# Side-chain changes in a minibinder against a bacterial ferredoxin subunit

The target was the ferredoxin subunit of a bacterial methanesulfonate monooxygenase. Its site combined strands bearing small and aliphatic side chains, neighbouring polar loops and a helical segment, and a C-terminal tail rich in aspartate and phenylalanine.

Target sequence: MSWTYLCDAADVAPNSLKLVDANDIRVVVANYGSGFRAIPPICPHMEEPLDESGVIANCVLTCTKHLWAWNLISLELLGETEKPLKTYELKEEDGKLLAFIAEELTYDFEEEDDMDDDFFSKS

The starting binder had 68 residues, forming two helices joined by a loop: QVRFDSPEEMFRYYSRRFILYMEKILPLLERLMEKNGFSKKEQAELKEEVEEKQMERFFRFLERRLNQ

The two are predicted to dock like this:
Amino acid sequence: MSWTYLCDAADVAPNSLKLVDANDIRVVVANYGSGFRAIPPICPHMEEPLDESGVIANCVLTCTKHLWAWNLISLELLGETEKPLKTYELKEEDGKLLAFIAEELTYDFEEEDDMDDDFFSKS
Amino acid sequence: QVRFDSPEEMFRYYSRRFILYMEKILPLLERLMEKNGFSKKEQAELKEEVEEKQMERFFRFLERRLNQ
């Protein structure tokens, strides 16, 4: 359990997400322009990779598959979102982003009937 | 469990479902953006990104079904 190097702050452009490998734990670094977040790599709704499907605008992360969204400053749930983002504690030292990783953060997903046939989402 | 007599029938079935899904989610996206202070430019850009990603997902879904 320690502060783990993720990437350099300059490696993640504003409004971008970057998947990094931190000691065999995958983490997504989000730069929302006025700050950074370190989050698990998948959307808490379903196993959707956020580095591919996430979009950041106006400090809001939106997963484009089912439109779950969070304010990255406050972590407030927006729109139809039902689960919070989990986050790793993050700091910046000398241009380096570090996360405190005690254990890999994961989400529990309910088993869903006909998930492949419902790629277009329930609701 | 859904069975089709032809690839054309499969395409029509899933295309209709895709259209209905997009008609459901795009208004939700618009309301989310309005409530959260997105500029008109930001709204157009995010909507375009969502539409592009969903189209890509839809065609990948169809390709998988055609190969089964």

All structures and outcomes described here came from computation, and no affinity was measured. Each mutant was made from the running best, initially the starting design, and compared with it.

## The second helix and its neighbours

Changing binder Arg57 to Val rendered the binder far less sticky toward the target in the prediction. From the second helix, the arginine had formed a salt bridge with target Glu48, hydrogen-bonded to Ser53 and Thr64, and lain against Lys65 and Phe119. Valine retained only the Phe119 contact. Losing this polar network, with no other change to compensate, probably explained the drop.

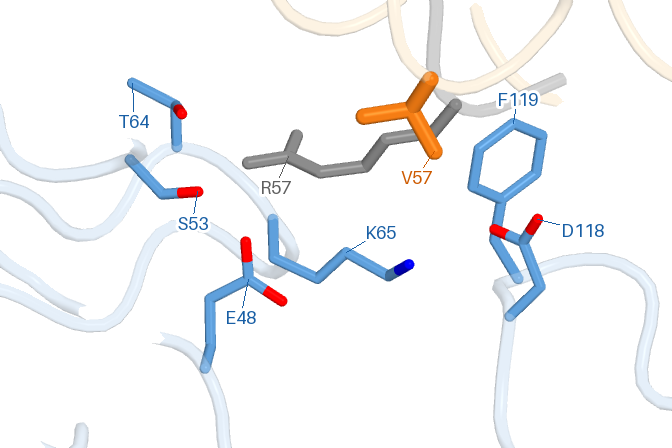
Binder Arg57 to Val near target Glu48, Ser53, Thr64 and Phe119, with the old side chain in gray, the new one in orange and target residues in blue. Dashes in these pictures mark polar contacts in a single prediction; the text goes by what most predictions agree on, which may be fewer bonds.

For the Arg65 to Lys mutant, predicted affinity stayed about level with the running best. Near the end of the second helix, a glancing contact with target Asp116 gave way to an equally light one with Asp117. Either residue offered a positive charge to the acidic tail, and the change was not kept.

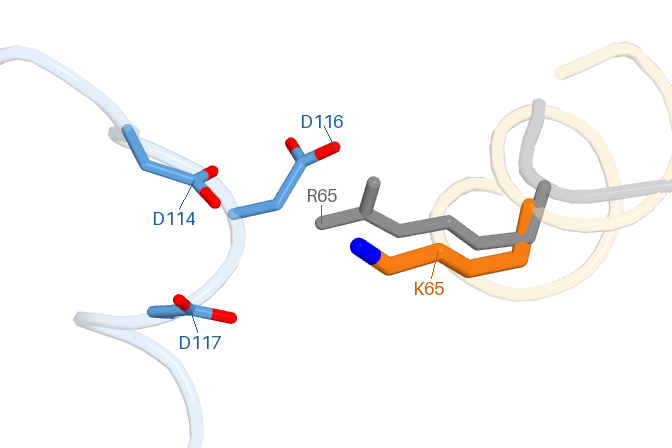
Binder Arg65 to Lys beside target Asp114, Asp116 and Asp117.

Under Phe18 to Ile, Leu46 to Tyr and Val50 to Trp together, computed affinity moved sharply downward. Binder Phe18, on the first helix, had rested on target Phe120. On the second helix, Leu46 had met target Val55, and Val50 had met target Thr64 and Leu67. The mutant could not be placed reliably on the target. Large rings may have crowded a surface suited to aliphatic side chains, although no change was tested alone.

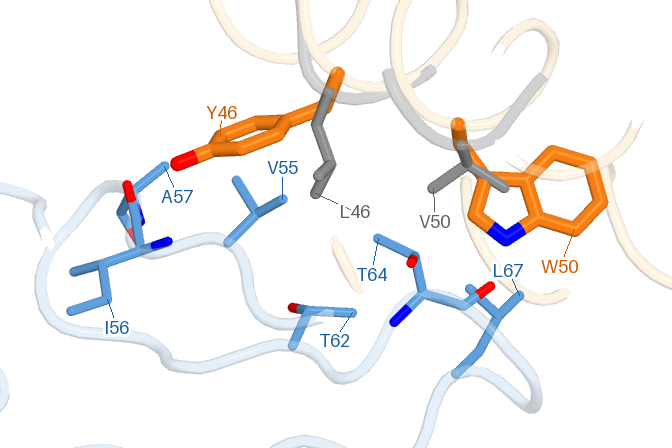
Binder Val50 to Trp and Leu46 to Tyr, laid onto the earlier design's pose, with target Val55, Thr62, Thr64 and Leu67.

With Asn36 to Met, the modelled association seemed to deteriorate severely. At the end of the first helix, the asparagine had touched target Leu78 and hydrogen-bonded through its backbone to target Asn58. No dependable arrangement emerged for the mutant. Asparagine readily adopts the conformations that end a helix, so methionine may have disturbed the turn presenting that backbone.

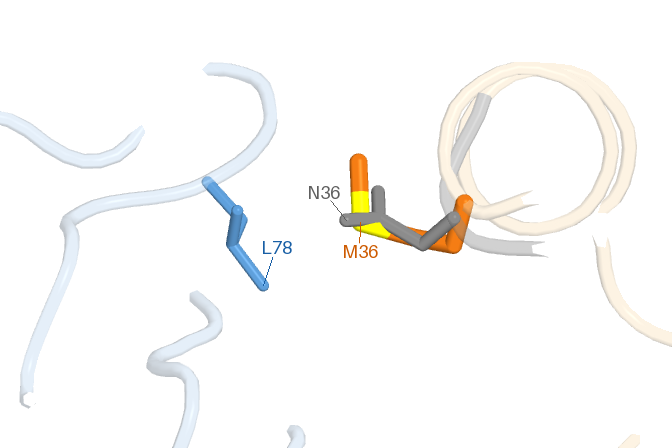
Binder Asn36 to Met next to target Leu78.

Combining Ile25 to Glu, Arg57 to Ile and Phe61 to Tyr was predicted to make the binder less sticky. Glu25, on the first helix, still met target Leu67, but set a charge against a hydrophobic side chain. Ile57 touched target Ser53, Lys65 and Phe119 without the arginine's polar bonds, while Tyr61 kept target Phe119 and Phe120 and added Asp117. Binder Arg60 took over the salt bridge to target Glu48 and binder Lys53 reached target Val55, but binder Gln54 lost its hydrogen bond to the target Lys65 backbone. The gains apparently did not cover the losses.

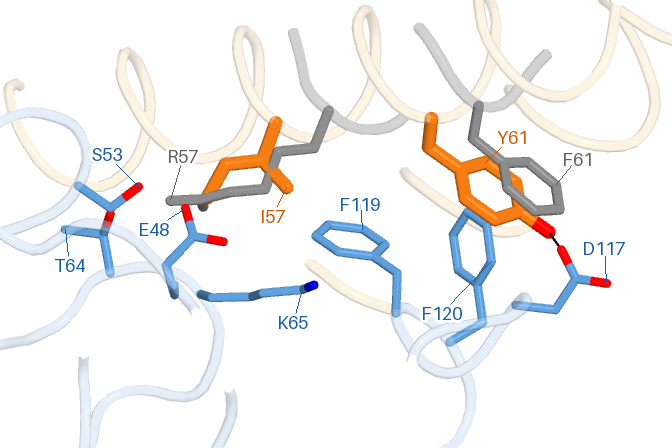
Binder Arg57 to Ile and Phe61 to Tyr with target Glu48, Ser53, Lys65, Asp117, Phe119 and Phe120.

For the Gln54 to Tyr mutant, expected affinity fell steeply. The glutamine, midway along the second helix, had hydrogen-bonded to the backbone of target Thr64 and Lys65. The mutant's position on the target was uncertain, plausibly because a bulky ring could not replace a slender amide so close to the target's main chain.

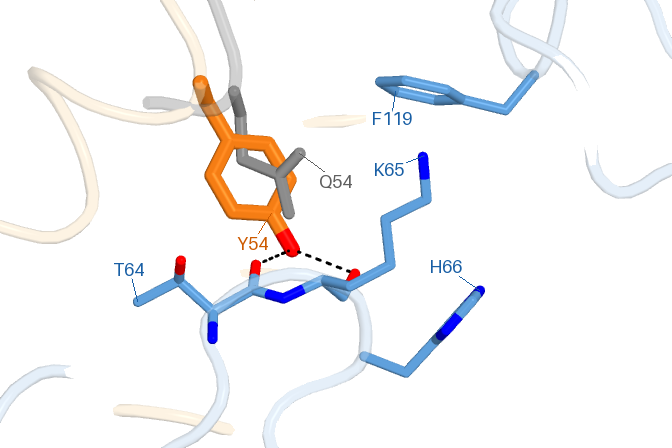
Binder Gln54 to Tyr beside target Thr64, Lys65, His66 and Phe119.

## The faces toward the target's loops and tail

Under Arg17 to Lys, Leu28 to Phe and Arg65 to Gln, predicted affinity moved downward. On the first helix, Lys17 grazed target Phe119 where the arginine had had no steady partner, and Phe28 lay against target Glu80 as the leucine had. Gln65 gave up the faint contact with target Asp116. These small differences did not clearly explain the loss.

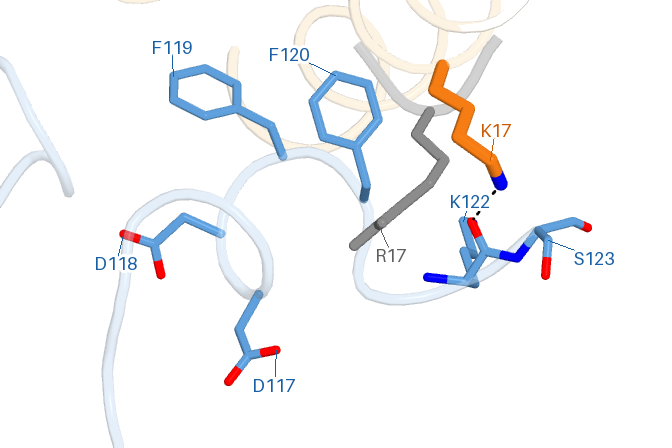
Binder Arg17 to Lys near the target tail, including Asp118, Phe119 and Phe120.

With Lys24 to Arg, Leu32 to Met and Arg57 to Ala, the computed association seemed to hold. Binder position 24 lost target Ser123, whereas Met32 settled against target Leu78 and Gly79, where leucine had only brushed Leu67, Ala69 and Gly79. Ala57 gave up the arginine's network and touched target Phe120. The binder also shifted, and its Lys53 met target Ser53. Arg57 was therefore dispensable in this setting, perhaps because the methionine or the shift compensated. The mutant was not adopted.

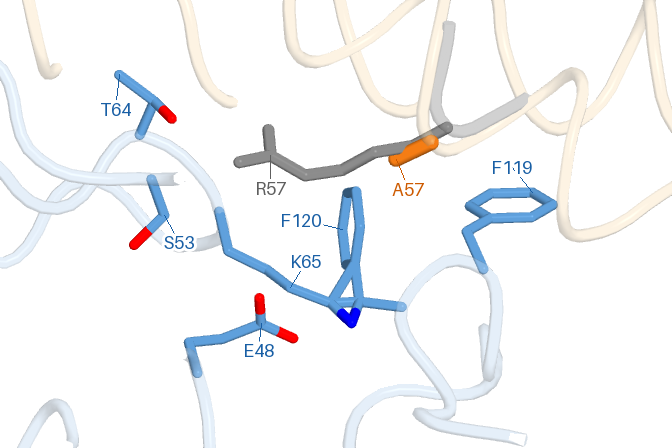
Binder Arg57 to Ala with target Glu48, Ser53, Thr64, Phe119 and Phe120.

Together, Tyr14 to Arg, Phe38 to Thr and Phe61 to Ile left the modelled binder far less sticky. Tyr14 had made no steady contact, but Phe38 in the connecting loop had covered target Ala57, Asn58 and Val60, and Phe61 had lain against target Phe119 and Phe120. No trustworthy complex resulted. Removing aromatic packing at both ends of the interface was a likely cause, though each change's share was unknown.

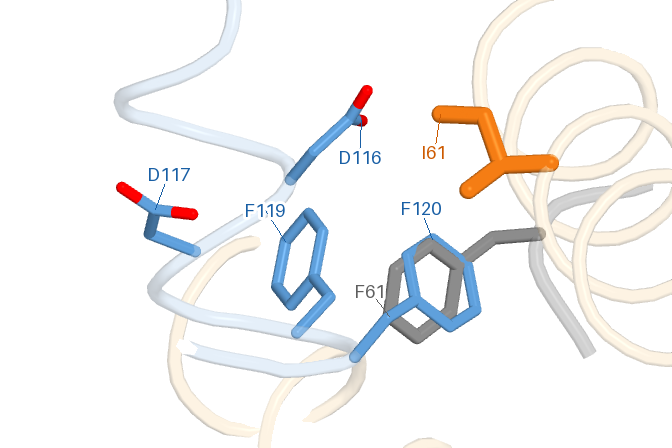
Binder Phe61 to Ile near target Asp116, Asp117, Phe119 and Phe120.

For the Arg57 to Asn mutant, predicted affinity fell, though less steeply than with valine. Asparagine likewise kept only target Phe119. Polarity alone appeared insufficient, since the short, neutral amide lacked the reach and charge to engage target Glu48.

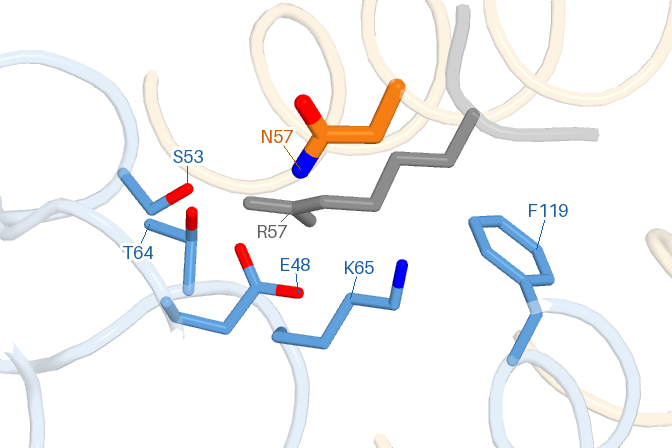
Binder Arg57 to Asn with target Glu48, Ser53, Thr64, Lys65 and Phe119.

Under Glu42 to Ile, computed affinity moved far downward. The glutamate, early in the second helix, had only skimmed target Asn58, yet the mutant found no well-defined placement. So slight a contact did not account for so large an effect.

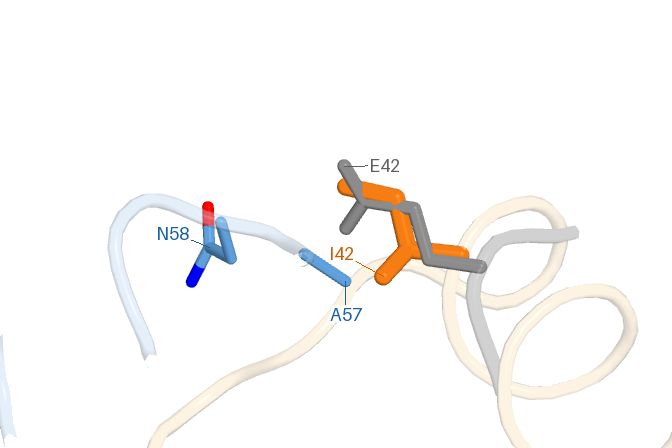
Binder Glu42 to Ile beside target Ala57 and Asn58.

With Lys24 to Pro, the predicted association seemed to deteriorate greatly. The lysine had leaned on target Ser123, and the mutant's binding geometry was unresolved. Arginine here had lost that contact in a mutant that held level, so the likelier cause was distortion of the first helix by a proline one turn from the binder's existing Pro27.

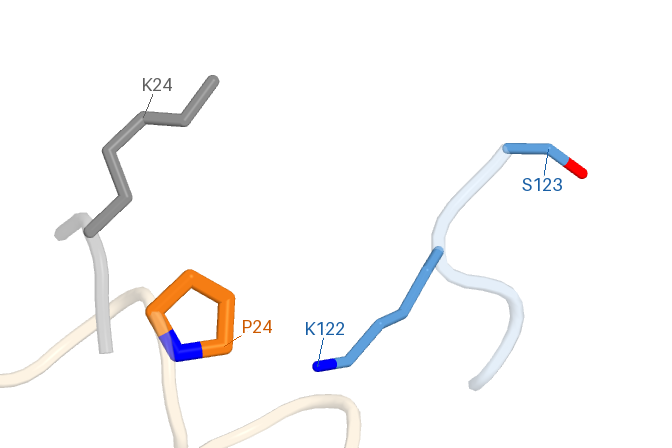
Binder Lys24 to Pro near target Lys122 and Ser123.

Changing Pro27 to Ala, Leu28 to Gln and Leu32 to Met rendered the binder stickier in the prediction. Position 27 had no steady target contact before or after, but alanine may have regularized the first helix. Gln28 touched target Glu80 more lightly than leucine had, placing a polar group beside the acid. The longer, flexible Met32 again reached target Leu78 and Gly79. No single change could be credited, and all three were carried forward as the new running best.

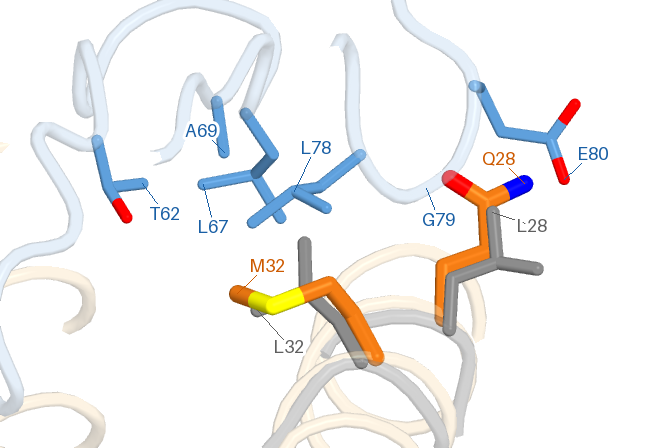
Binder Leu32 to Met and Leu28 to Gln with target Leu67, Ala69, Leu78, Gly79 and Glu80.

## The strand surface and the flanking helix positions

For the Glu49 to Asp mutant, expected affinity fell relative to the running best. Both residues lay against target Val55 from the second helix, so the contacts did not explain the difference. Aspartate's shorter chain and lower helix propensity were possible contributors.

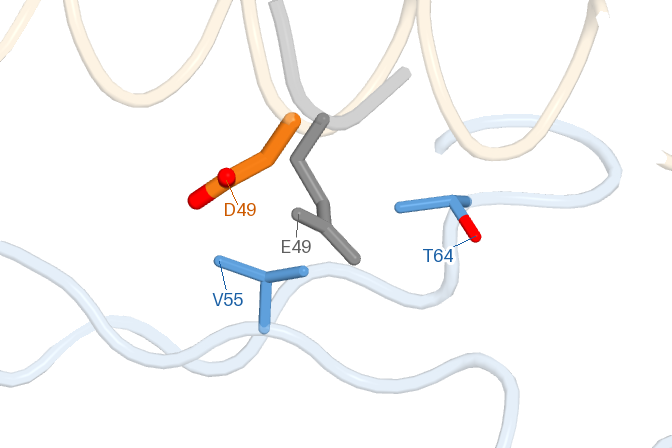
Binder Glu49 to Asp beside target Val55 and Thr64.

Under Glu9 to Trp, Tyr21 to Gln and Glu42 to Tyr, modelled affinity moved sharply downward. Position 9 remained without a steady partner. Binder Tyr21 had rested on target Phe119 in the running best, whereas Gln21 met Phe120, and Tyr42 added target Ala57 to an existing contact with Asn58. Binder Gln28 gained target Leu67, but binder Asn36 lost its hydrogen bond to target Asn58, binder Val50 its contact with target Thr64, and binder Gln54 its bond to the target Lys65 backbone. The combination appeared to loosen the interface well beyond the changed positions.

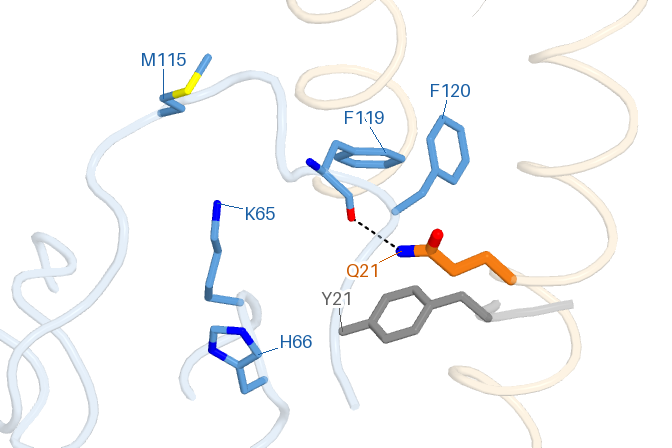
Binder Tyr21 to Gln with target Lys65, His66, Phe119 and Phe120.

With Arg17 to Gln, the computed association seemed to hold. This first-helix position exchanged a contact with target Ser121 for one with Phe120, suggesting that the tail did not require a positive charge there. The running best kept its arginine.

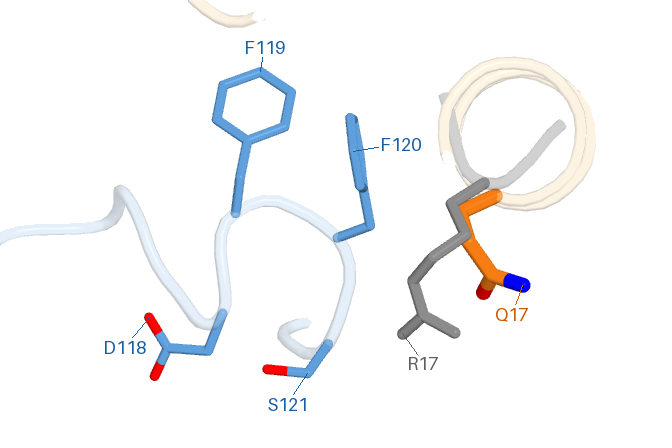
Binder Arg17 to Gln near target Asp118, Phe119, Phe120 and Ser121.

Changing Glu45 to Tyr was predicted to render the binder stickier. The glutamate had made no steady contact from the second helix, whereas tyrosine lay against target Val55, alongside binder Leu46 and Glu49. The ring probably extended the cover over this hydrophobic strand residue. This change, made alone, was carried into the running best.

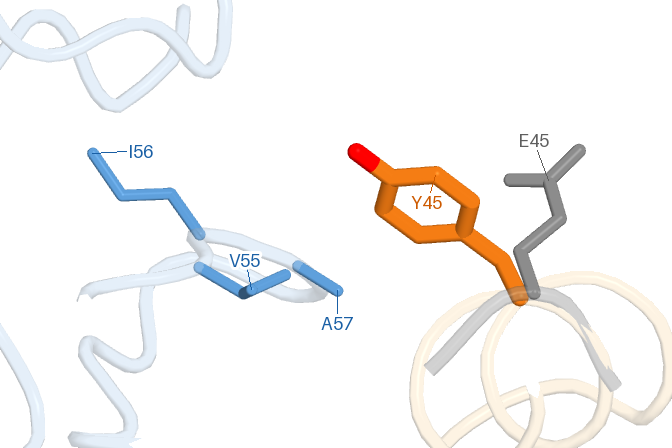
Binder Glu45 to Tyr with target Val55, Ile56 and Ala57.

For the mutant combining Gln1 to Gly, Ile25 to Leu and Gln54 to Asn, predicted affinity stayed about level. The binder's first residue had no steady contact in either form, and Leu25 preserved the contact with target Leu67, which binder Gln28 now also reached. Asn54 kept the hydrogen bond to the target backbone at Thr64 but not at Lys65, and binder Lys53 lost its bond to the target Glu52 backbone. Similar side chains at positions 25 and 54 apparently preserved enough of the fit, but the changes were not kept.

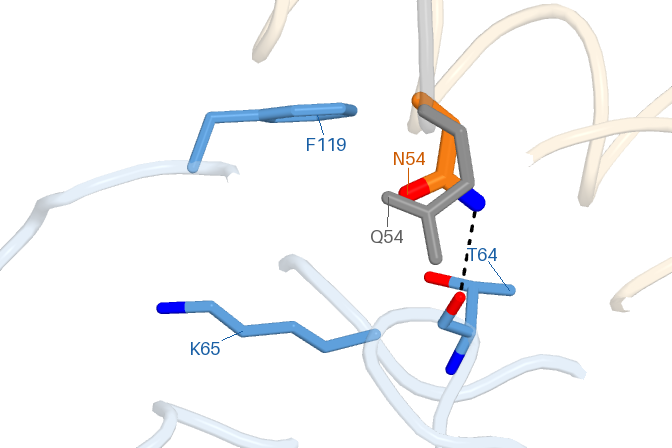
Binder Gln54 to Asn beside target Thr64, Lys65 and Phe119.

Under Glu49 to Ile, computed affinity did not move appreciably. Isoleucine met target Val55 just as glutamate had. Taken with the aspartate result, this suggested that the side chain's nonpolar portion mattered more than its charge. Glutamate was retained.

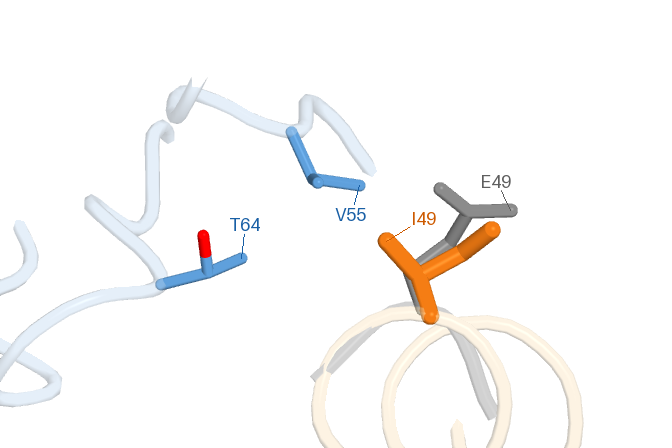
Binder Glu49 to Ile beside target Val55 and Thr64.

## The whole interface

The best design overall carried Pro27 to Ala, Leu28 to Gln, Leu32 to Met and Glu45 to Tyr. It was predicted to bind far better than the starting design, with a confidently modelled interface.

Final sequence: QVRFDSPEEMFRYYSRRFILYMEKILAQLERMMEKNGFSKKEQAYLKEEVEEKQMERFFRFLERRLNQ

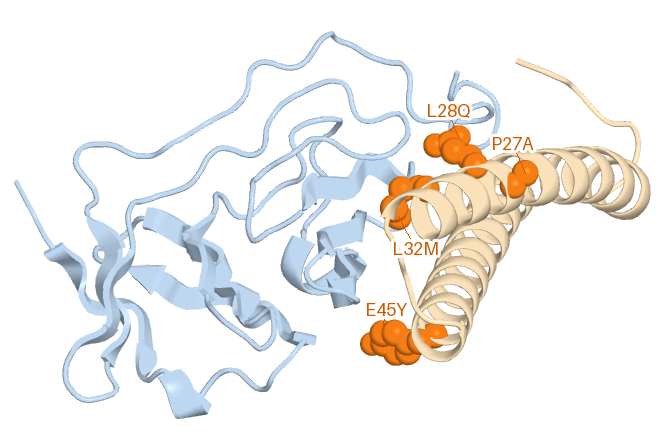
The whole final complex, with the target in pale blue, the binder in pale orange and side chains that differ from the start as orange spheres.

The predictions favored a binder that covered the target's strands with well-fitted nonpolar side chains. Aliphatic residues at binder positions 25, 46 and 50 lay over target Val55, Thr62, Thr64 and Leu67, with binder Phe38 on target Ala57 and Val60 and a tyrosine at binder position 45 adding cover on Val55. Binder Met32 beside target Leu78 and Gly79 was favored in company with Ala27 and Gln28. The binder's aromatic Tyr14, Phe18, Tyr21, Phe58 and Phe61 gathered around target Phe119 and Phe120, although none was tested alone.

Among polar residues, the predictions favored binder Asn36 next to target Asn58 and an amide at binder position 54 to meet the backbone of target Thr64. They also favored binder Arg57 reaching target Glu48, Ser53 and Thr64, and its removal was tolerated only alongside other changes and a shifted pose. Binder positions 17, 49 and 65 allowed some variation. The single changes to avoid were proline at 24, methionine at 36, isoleucine at 42, aspartate at 49, tyrosine at 54, and valine or asparagine at 57. Combinations that put large rings at 46 and 50, or removed them from 21, 38 or 61, were also strongly disfavored.